# Designing a minibinder for a tetratricopeptide repeat protein

Our target is a tetratricopeptide repeat-containing protein from Actinomycetes.

Target sequence: MSEHHSDWCLRCGHNHRHGPTGDLSGAIPLFEQTLSDTVRVLSEDHPDTLTARNNLACAYQSAGDLNQAIPLFEQTLSDTVQVLGKVHPLTKAVRCAHVAACAQRAVDGPKMM

Starting binder: MSEEERIRFRLEVLKFILELAKSRAEEDEEGEGEAEEEEEAKLKAKVDKNDEEMKEFVKEALEAVEQ

Computed backbone of the complex, before any changes:
Amino acid sequence: MSEHHSDWCLRCGHNHRHGPTGDLSGAIPLFEQTLSDTVRVLSEDHPDTLTARNNLACAYQSAGDLNQAIPLFEQTLSDTVQVLGKVHPLTKAVRCAHVAACAQRAVDGPKMM
Amino acid sequence: MSEEERIRFRLEVLKFILELAKSRAEEDEEGEGEAEEEEEAKLKAKVDKNDEEMKEFVKEALEAVEQ
Repeated sequence: MSEHHSDWCLRCGHNHRHGPTGDLSGAIPLFEQTLSDTVRVLSEDHPDTLTARNNLACAYQSAGDLNQAIPLFEQTLSDTVQVLGKVHPLTKAVRCAHVAACAQRAVDGPKMM
Repeated sequence: MSEEERIRFRLEVLKFILELAKSRAEEDEEGEGEAEEEEEAKLKAKVDKNDEEMKEFVKEALEAVEQ
């Protein structure tokens, strides 16, 4: 089996595994359905809808789908700034998550999609 | 539970599984395991025992993060 038994790092003592545990790709439909329902019930610019969009983007990031995650973070950040303001806790959370996703993309390198 | 309250609860559950996924990827979170079990129990306790749709949502979300 070429799968590493664990990506355990001898130096830090942490497992750097990217296996099934911790991967939300199987949960993506739940996030998408919840966003769709939230838009239907509350509208596209409701603060809870913005939360649902951020959650979905985080799920894409967890699944490694940065091509989906980063644009959604950018759109959501713009909307949270306009609707809630720059200092609102959700706006700050989206900004932080967007920075993390972009850092992850830089580590992974550009992908030709 | 109103439609809006159901939405907020679903968002709360999804946020919890995002945190679970991050915690489980790190593997050195033994103390957090107990805190995660307590939070999971609180989320389940908020669901009306006759609300089968929401009980299934919570179950599916938790199972997805364990896969």

The structures and binding effects here are computed rather than measured, so they may be mistaken.

## Helix 1 and its surroundings

My guess, from the predictions, is that L14N with E27D weakens binding. The binder's Leu14 rests against the target's Phe31 and Thr34, whereas Asn14 trades Thr34 for Asn55. Binder Arg10 also loses its hydrogen bond to Thr34, and loop position 27 stops grazing target Arg17. A polar amide probably suits the Phe31 surface poorly. The starting design remains our template, the best so far.

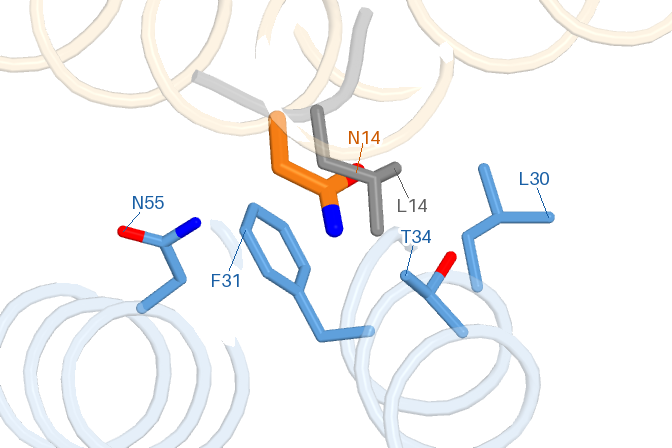
L14N near target Leu30, Phe31, Thr34 and Asn55, with the old side chain gray, the new one orange and the target blue. Each close-up shows one of several predicted models, with close polar atoms joined by dashes; a bond that most other predictions lack is treated as absent in the text.

As far as binding goes, R24L with E36F is predicted to be beneficial. Neither position holds a steady target contact before or after, although binder Ala25 gains target Thr21 and binder Leu11 loses Thr51. The contacts don't explain the gain. This mutant becomes the template.

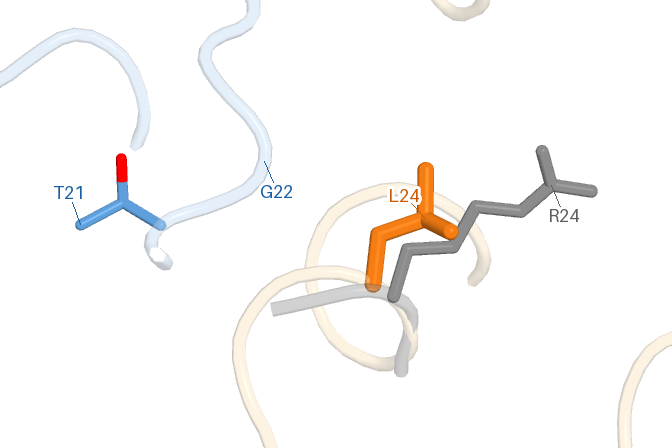
R24L beside target Thr21 and Gly22.

I7K with L14I versus the template: a large predicted advantage to the template. Binder Ile7 lies against target Asp37 and Thr38, and Leu14 against Leu30, Phe31 and Thr34, but the mutant has no reliable docking position. Either the new charge or isoleucine's different branching could disturb the fit.

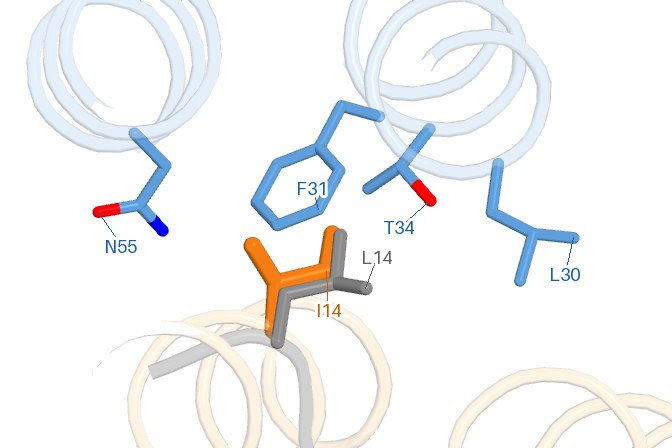
L14I, laid onto the earlier pose, with target Leu30, Phe31, Thr34 and Asn55.

The E4I, A25I mutant is expected to bind about as strongly as the template, which we keep. Binder Ile4 meets target Leu42 just as the glutamate does, while position 25 moves from target Thr21 to Gly22 as the binder shifts. Extra hydrophobic bulk here seems to buy nothing.

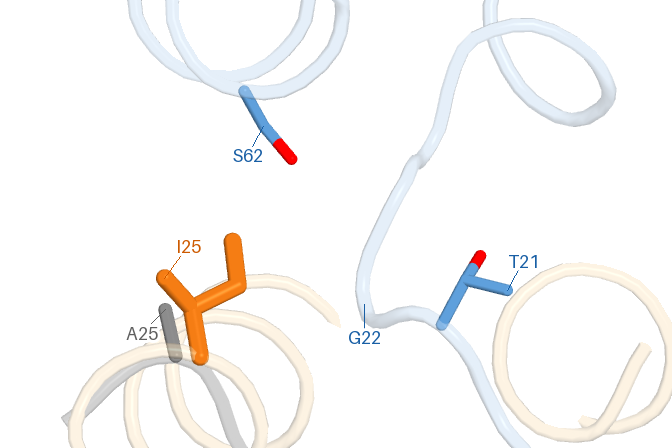
A25I near target Thr21, Gly22 and Ser62, with the old binder laid onto the new pose.

My guess is that R8N with E60R leaves binding essentially unchanged, so the template stays. Binder Arg8 forms a salt bridge with target Asp48, which the shorter, neutral asparagine only brushes. On helix 3, Arg60 leans on target Leu30 as Glu60 does. That bridge may be dispensable, unless Arg60 compensates.

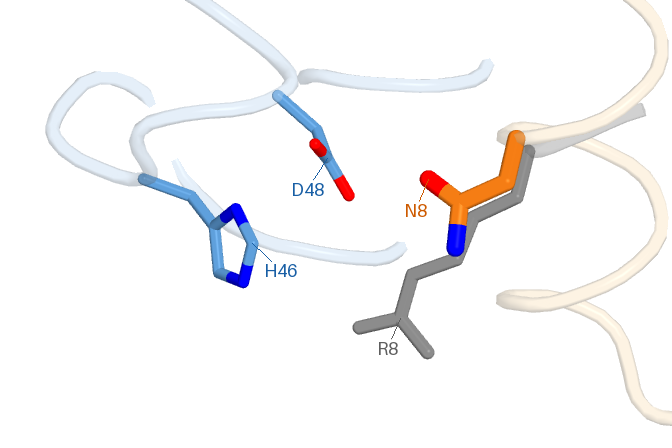
R8N with target His46 and Asp48.

For binding, L24W with A61E is predicted to be severely detrimental. In the template, binder Leu24 has no steady partner and Ala61 only skims target Leu30; the mutant cannot be placed with confidence. Both side chains grow, and a charge near Leu30 may be unwelcome, but we can't separate the effects.

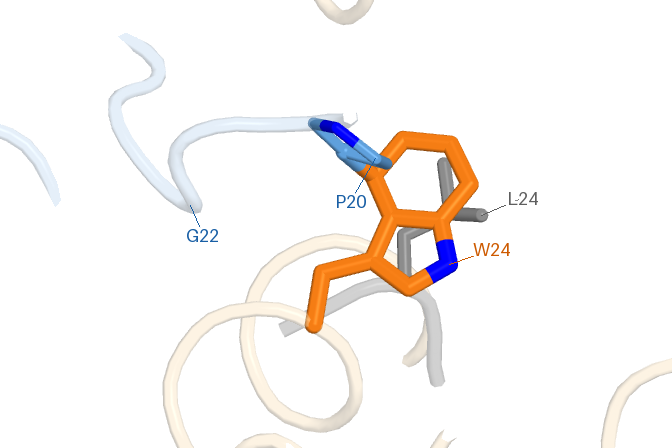
L24W beside target Pro20 and Gly22.

E4A with L24E versus the template: the predicted advantage goes to the template. Shortening binder residue 4 reduces its contact with target Leu42 to a graze. Glu24 only brushes target Arg17, Thr21 and Gly22, and binder Ala25 leaves Thr21. Perhaps position 4 needs more reach, or position 24 prefers leucine to a charge.

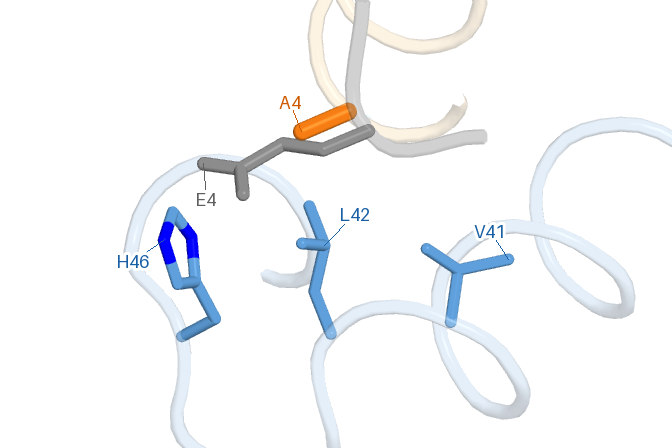
E4A with target Val41, Leu42 and His46.

The L14F, L18I mutant is modelled as binding far less strongly than the template. Binder Leu18 spans the target's Leu24, Phe31, Asn55, Cys58 and Ala59, and isoleucine misses Ala59. Phe14 keeps leucine's partners and adds Asn55, but binder Leu11 leaves Thr34 for Thr51, and Arg10 loosens against Asp37. The larger ring may unsettle its neighbours.

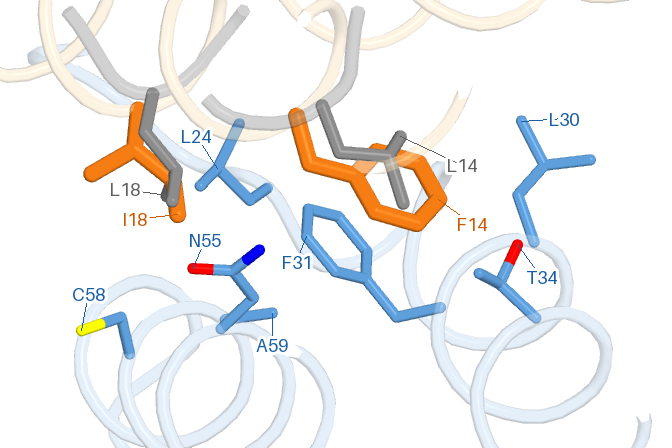
L18I and L14F with target Leu24, Leu30, Phe31, Thr34, Asn55, Cys58 and Ala59.

## Helix 2 and the edges of the interface

My guess is that E32A with G33R strengthens binding. Neither of these helix 2 positions steadily touches the target, before or after. The binder shifts, and its Ala25 leaves target Thr21. Alanine and arginine both favor helices, so the binder's fold may benefit, but the contacts offer no explanation. We adopt this mutant as the template.

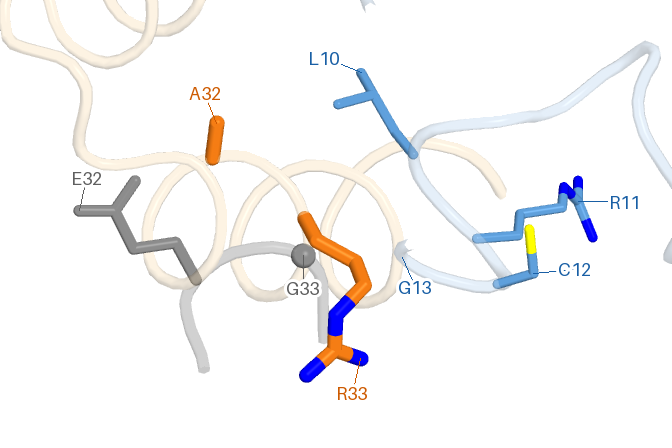
G33R and E32A with target Leu10, Arg11, Cys12 and Gly13, the old binder laid onto the new pose.

Where binding is concerned, E40P with E60L is computed to be detrimental. Binder position 60 still meets target Leu30, and position 40 stays clear of the target, yet binder Leu18 loses Ala59. Proline lacks the backbone hydrogen a helix needs, so it may distort helix 2.

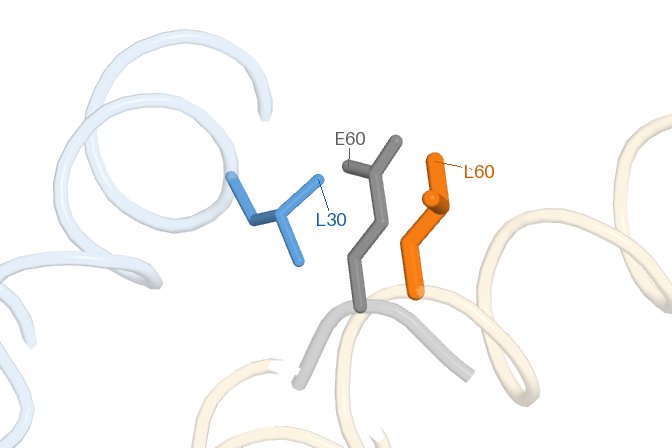
E60L against target Leu30.

I7V with E66M versus the template: the predicted advantage goes to the mutant, our new template. Binder Val7 keeps isoleucine's contacts with target Asp37, Thr38 and Val41 and adds Leu42. Met66 newly skims target Pro20, while binder Val65 gains target Leu24. The smaller valine may let helix 1 sit closer, though either mutation could be responsible.

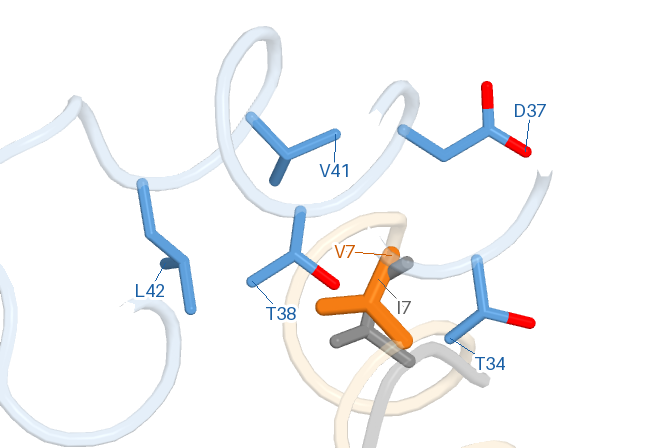
I7V with target Thr34, Asp37, Thr38, Val41 and Leu42.

The K15T, E60I mutant is predicted to bind about as well as the template, and we don't carry it forward. Binder Thr15 hydrogen-bonds to target Asn55, which lysine only grazes, and Ile60 stays against Leu30. Meanwhile, binder Arg8 loosens against Asp48 and Leu18 loses Ala59, perhaps cancelling any gain.

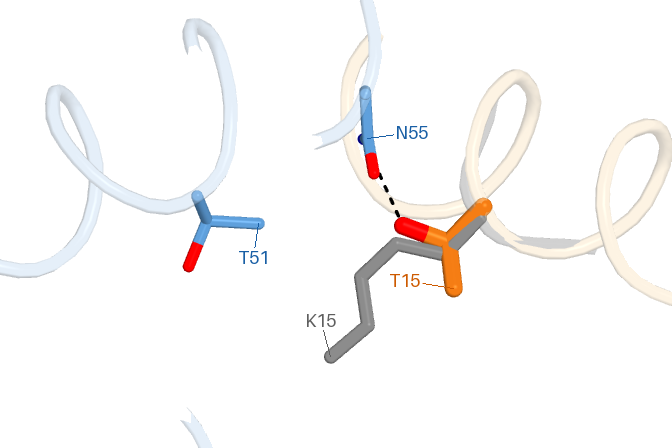
K15T with target Thr51 and Asn55.

## The surface around target Phe31

My guess is that L14I with L18Y greatly weakens binding. Binder Ile14 loses target Leu30. Tyr18 leaves Phe31, Asn55 and Ala59, lying instead against the target's Thr21, Leu24 and Cys58. Binder Arg10 also loses its hold on Thr34. The ring may be too large for leucine's place, although L14I has accompanied a large predicted loss before.

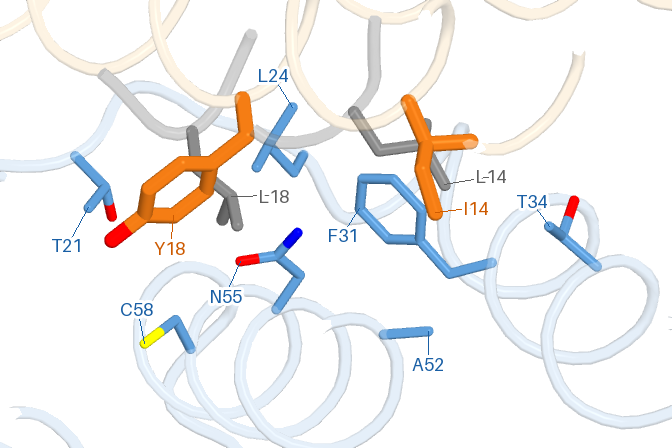
L18Y and L14I with target Thr21, Leu24, Phe31, Thr34, Ala52, Asn55 and Cys58.

As for binding, L18I with E27T is expected to be detrimental. Binder Ile18 keeps Phe31, Asn55 and Cys58 but misses the target's Leu24 and Ala59. Loop position 27 has no steady partner either way. Isoleucine branches nearer the backbone than leucine, so I suspect a poorer fit.

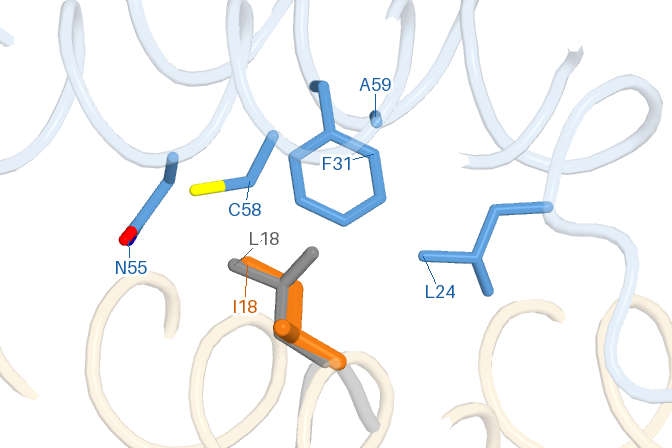
L18I with target Leu24, Phe31, Asn55, Cys58 and Ala59.

L14S with E29R versus the template: the template is far ahead in predicted binding. Binder Ser14 keeps Phe31 and hydrogen-bonds to Asn55, but gives up Leu30 and Thr34, and Arg10 again releases Thr34. Reversing the charge at binder position 29 also breaks its salt bridge with target Arg17. The new hydrogen bond apparently cannot repay these losses.

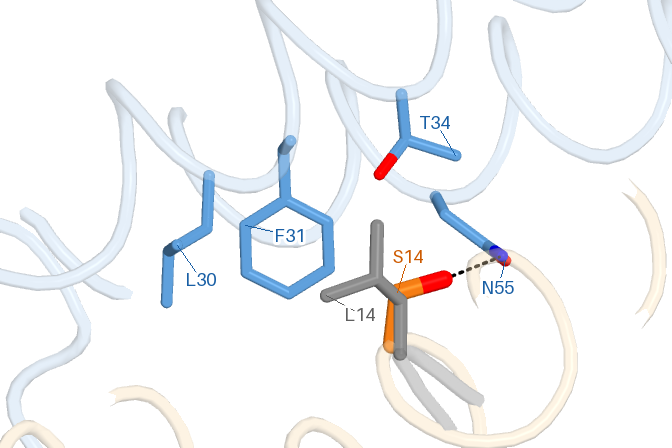
L14S with target Leu30, Phe31, Thr34 and Asn55.

The L18G, E29I mutant is computed to bind less strongly than the template. With no side chain, binder Gly18 merely brushes the target's Thr21 and Leu24, and uncharged Ile29 cannot pair with Arg17. The binder shifts, and its own Leu24 loses the contacts it now makes in the template with target Pro20 and Gly22.

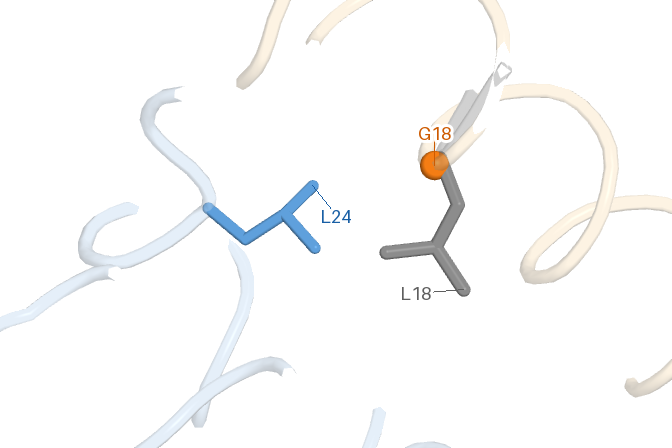
L18G beside target Leu24, with the old binder laid onto the new pose.

My guess is that L18G with A64E leaves binding about the same, so we keep the template. Binder Gly18 again gives up leucine's packing and only grazes target Leu24. On helix 3, Glu64 keeps alanine's contact with target Ala27 and adds Gly26. Either that compensates, or Leu18 matters less than its broad footprint suggests.

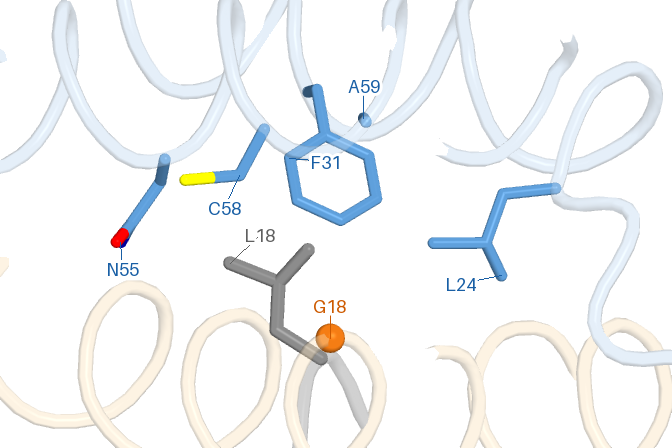
L18G with target Leu24, Phe31, Asn55, Cys58 and Ala59.

In terms of binding, L14G with E29I is predicted to be highly detrimental. Binder Gly14 retains only a faint touch on target Phe31, and the Arg17 salt bridge goes. Along helix 1, Val7 loses target Leu42, Arg8 loosens against Asp48, and Arg10 loses its Thr34 hydrogen bond. E29I costs less when paired with L18G, suggesting that Leu14 is the more important leucine.

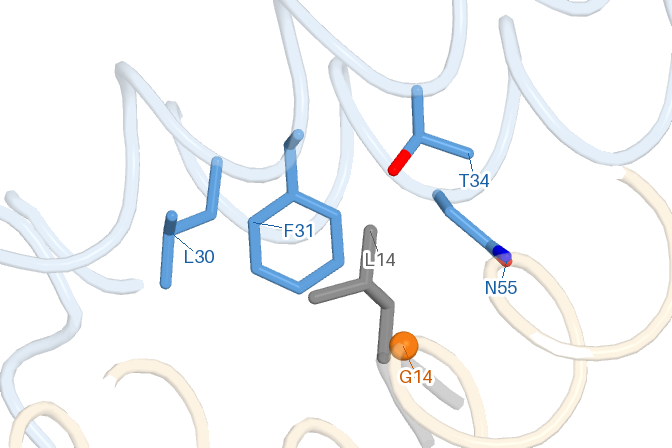
L14G with target Leu30, Phe31, Thr34 and Asn55.

## What this target wants

The best design carries I7V, R24L, E32A, G33R, E36F and E66M. It is predicted to bind far better than the starting design, with a confidently modelled interface.

Final binder: MSEEERVRFRLEVLKFILELAKSLAEEDEEGAREAFEEEEAKLKAKVDKNDEEMKEFVKEALEAVMQ

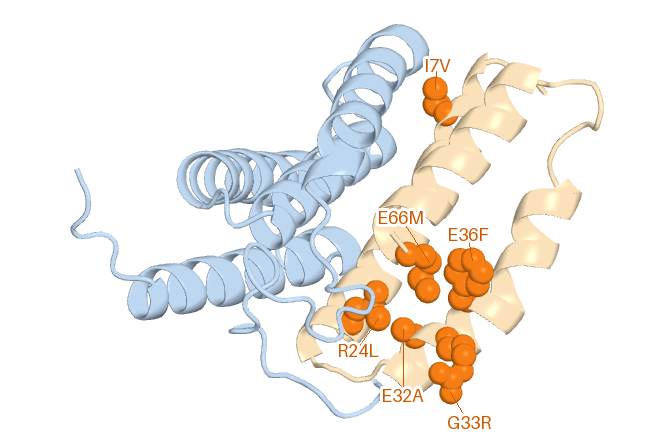
The final complex, with the target pale blue, the binder pale orange and side chains that differ from the start as orange spheres.

The predictions favor a hydrophobic stripe along binder helix 1. Above all, they favor leucine at 14, against target Leu30, Phe31 and Thr34: every mutant replacing it scores as weaker, though each carries another mutation too. Leucine also suits position 18, near target Cys58 and Ala59, but one glycine mutant holds level. Valine at 7 fits by target Val41 and Leu42, and leucine at 24 by Pro20 and Gly22. Binder Leu11 and Ile17 complete the stripe, untested.

Around it, the favored design pairs binder Glu3, Arg8, Arg10 and Glu29 with target Arg40, Asp48, Asp37 and Arg17, respectively, and Arg10 hydrogen-bonds to Thr34. The Arg8 bridge looks negotiable. Helix 3 covers the target's Leu24, Ala27 and Leu30, with position 60 apparently accepting charged or hydrophobic side chains.

With the caution that mutations come in pairs, the predictions argue against aromatic rings or isoleucine at binder positions 14 and 18, small or polar residues at 14, lysine at 7, tryptophan or glutamate at 24, glutamate at 61, proline within helix 2, and giving up the negative charge at 29.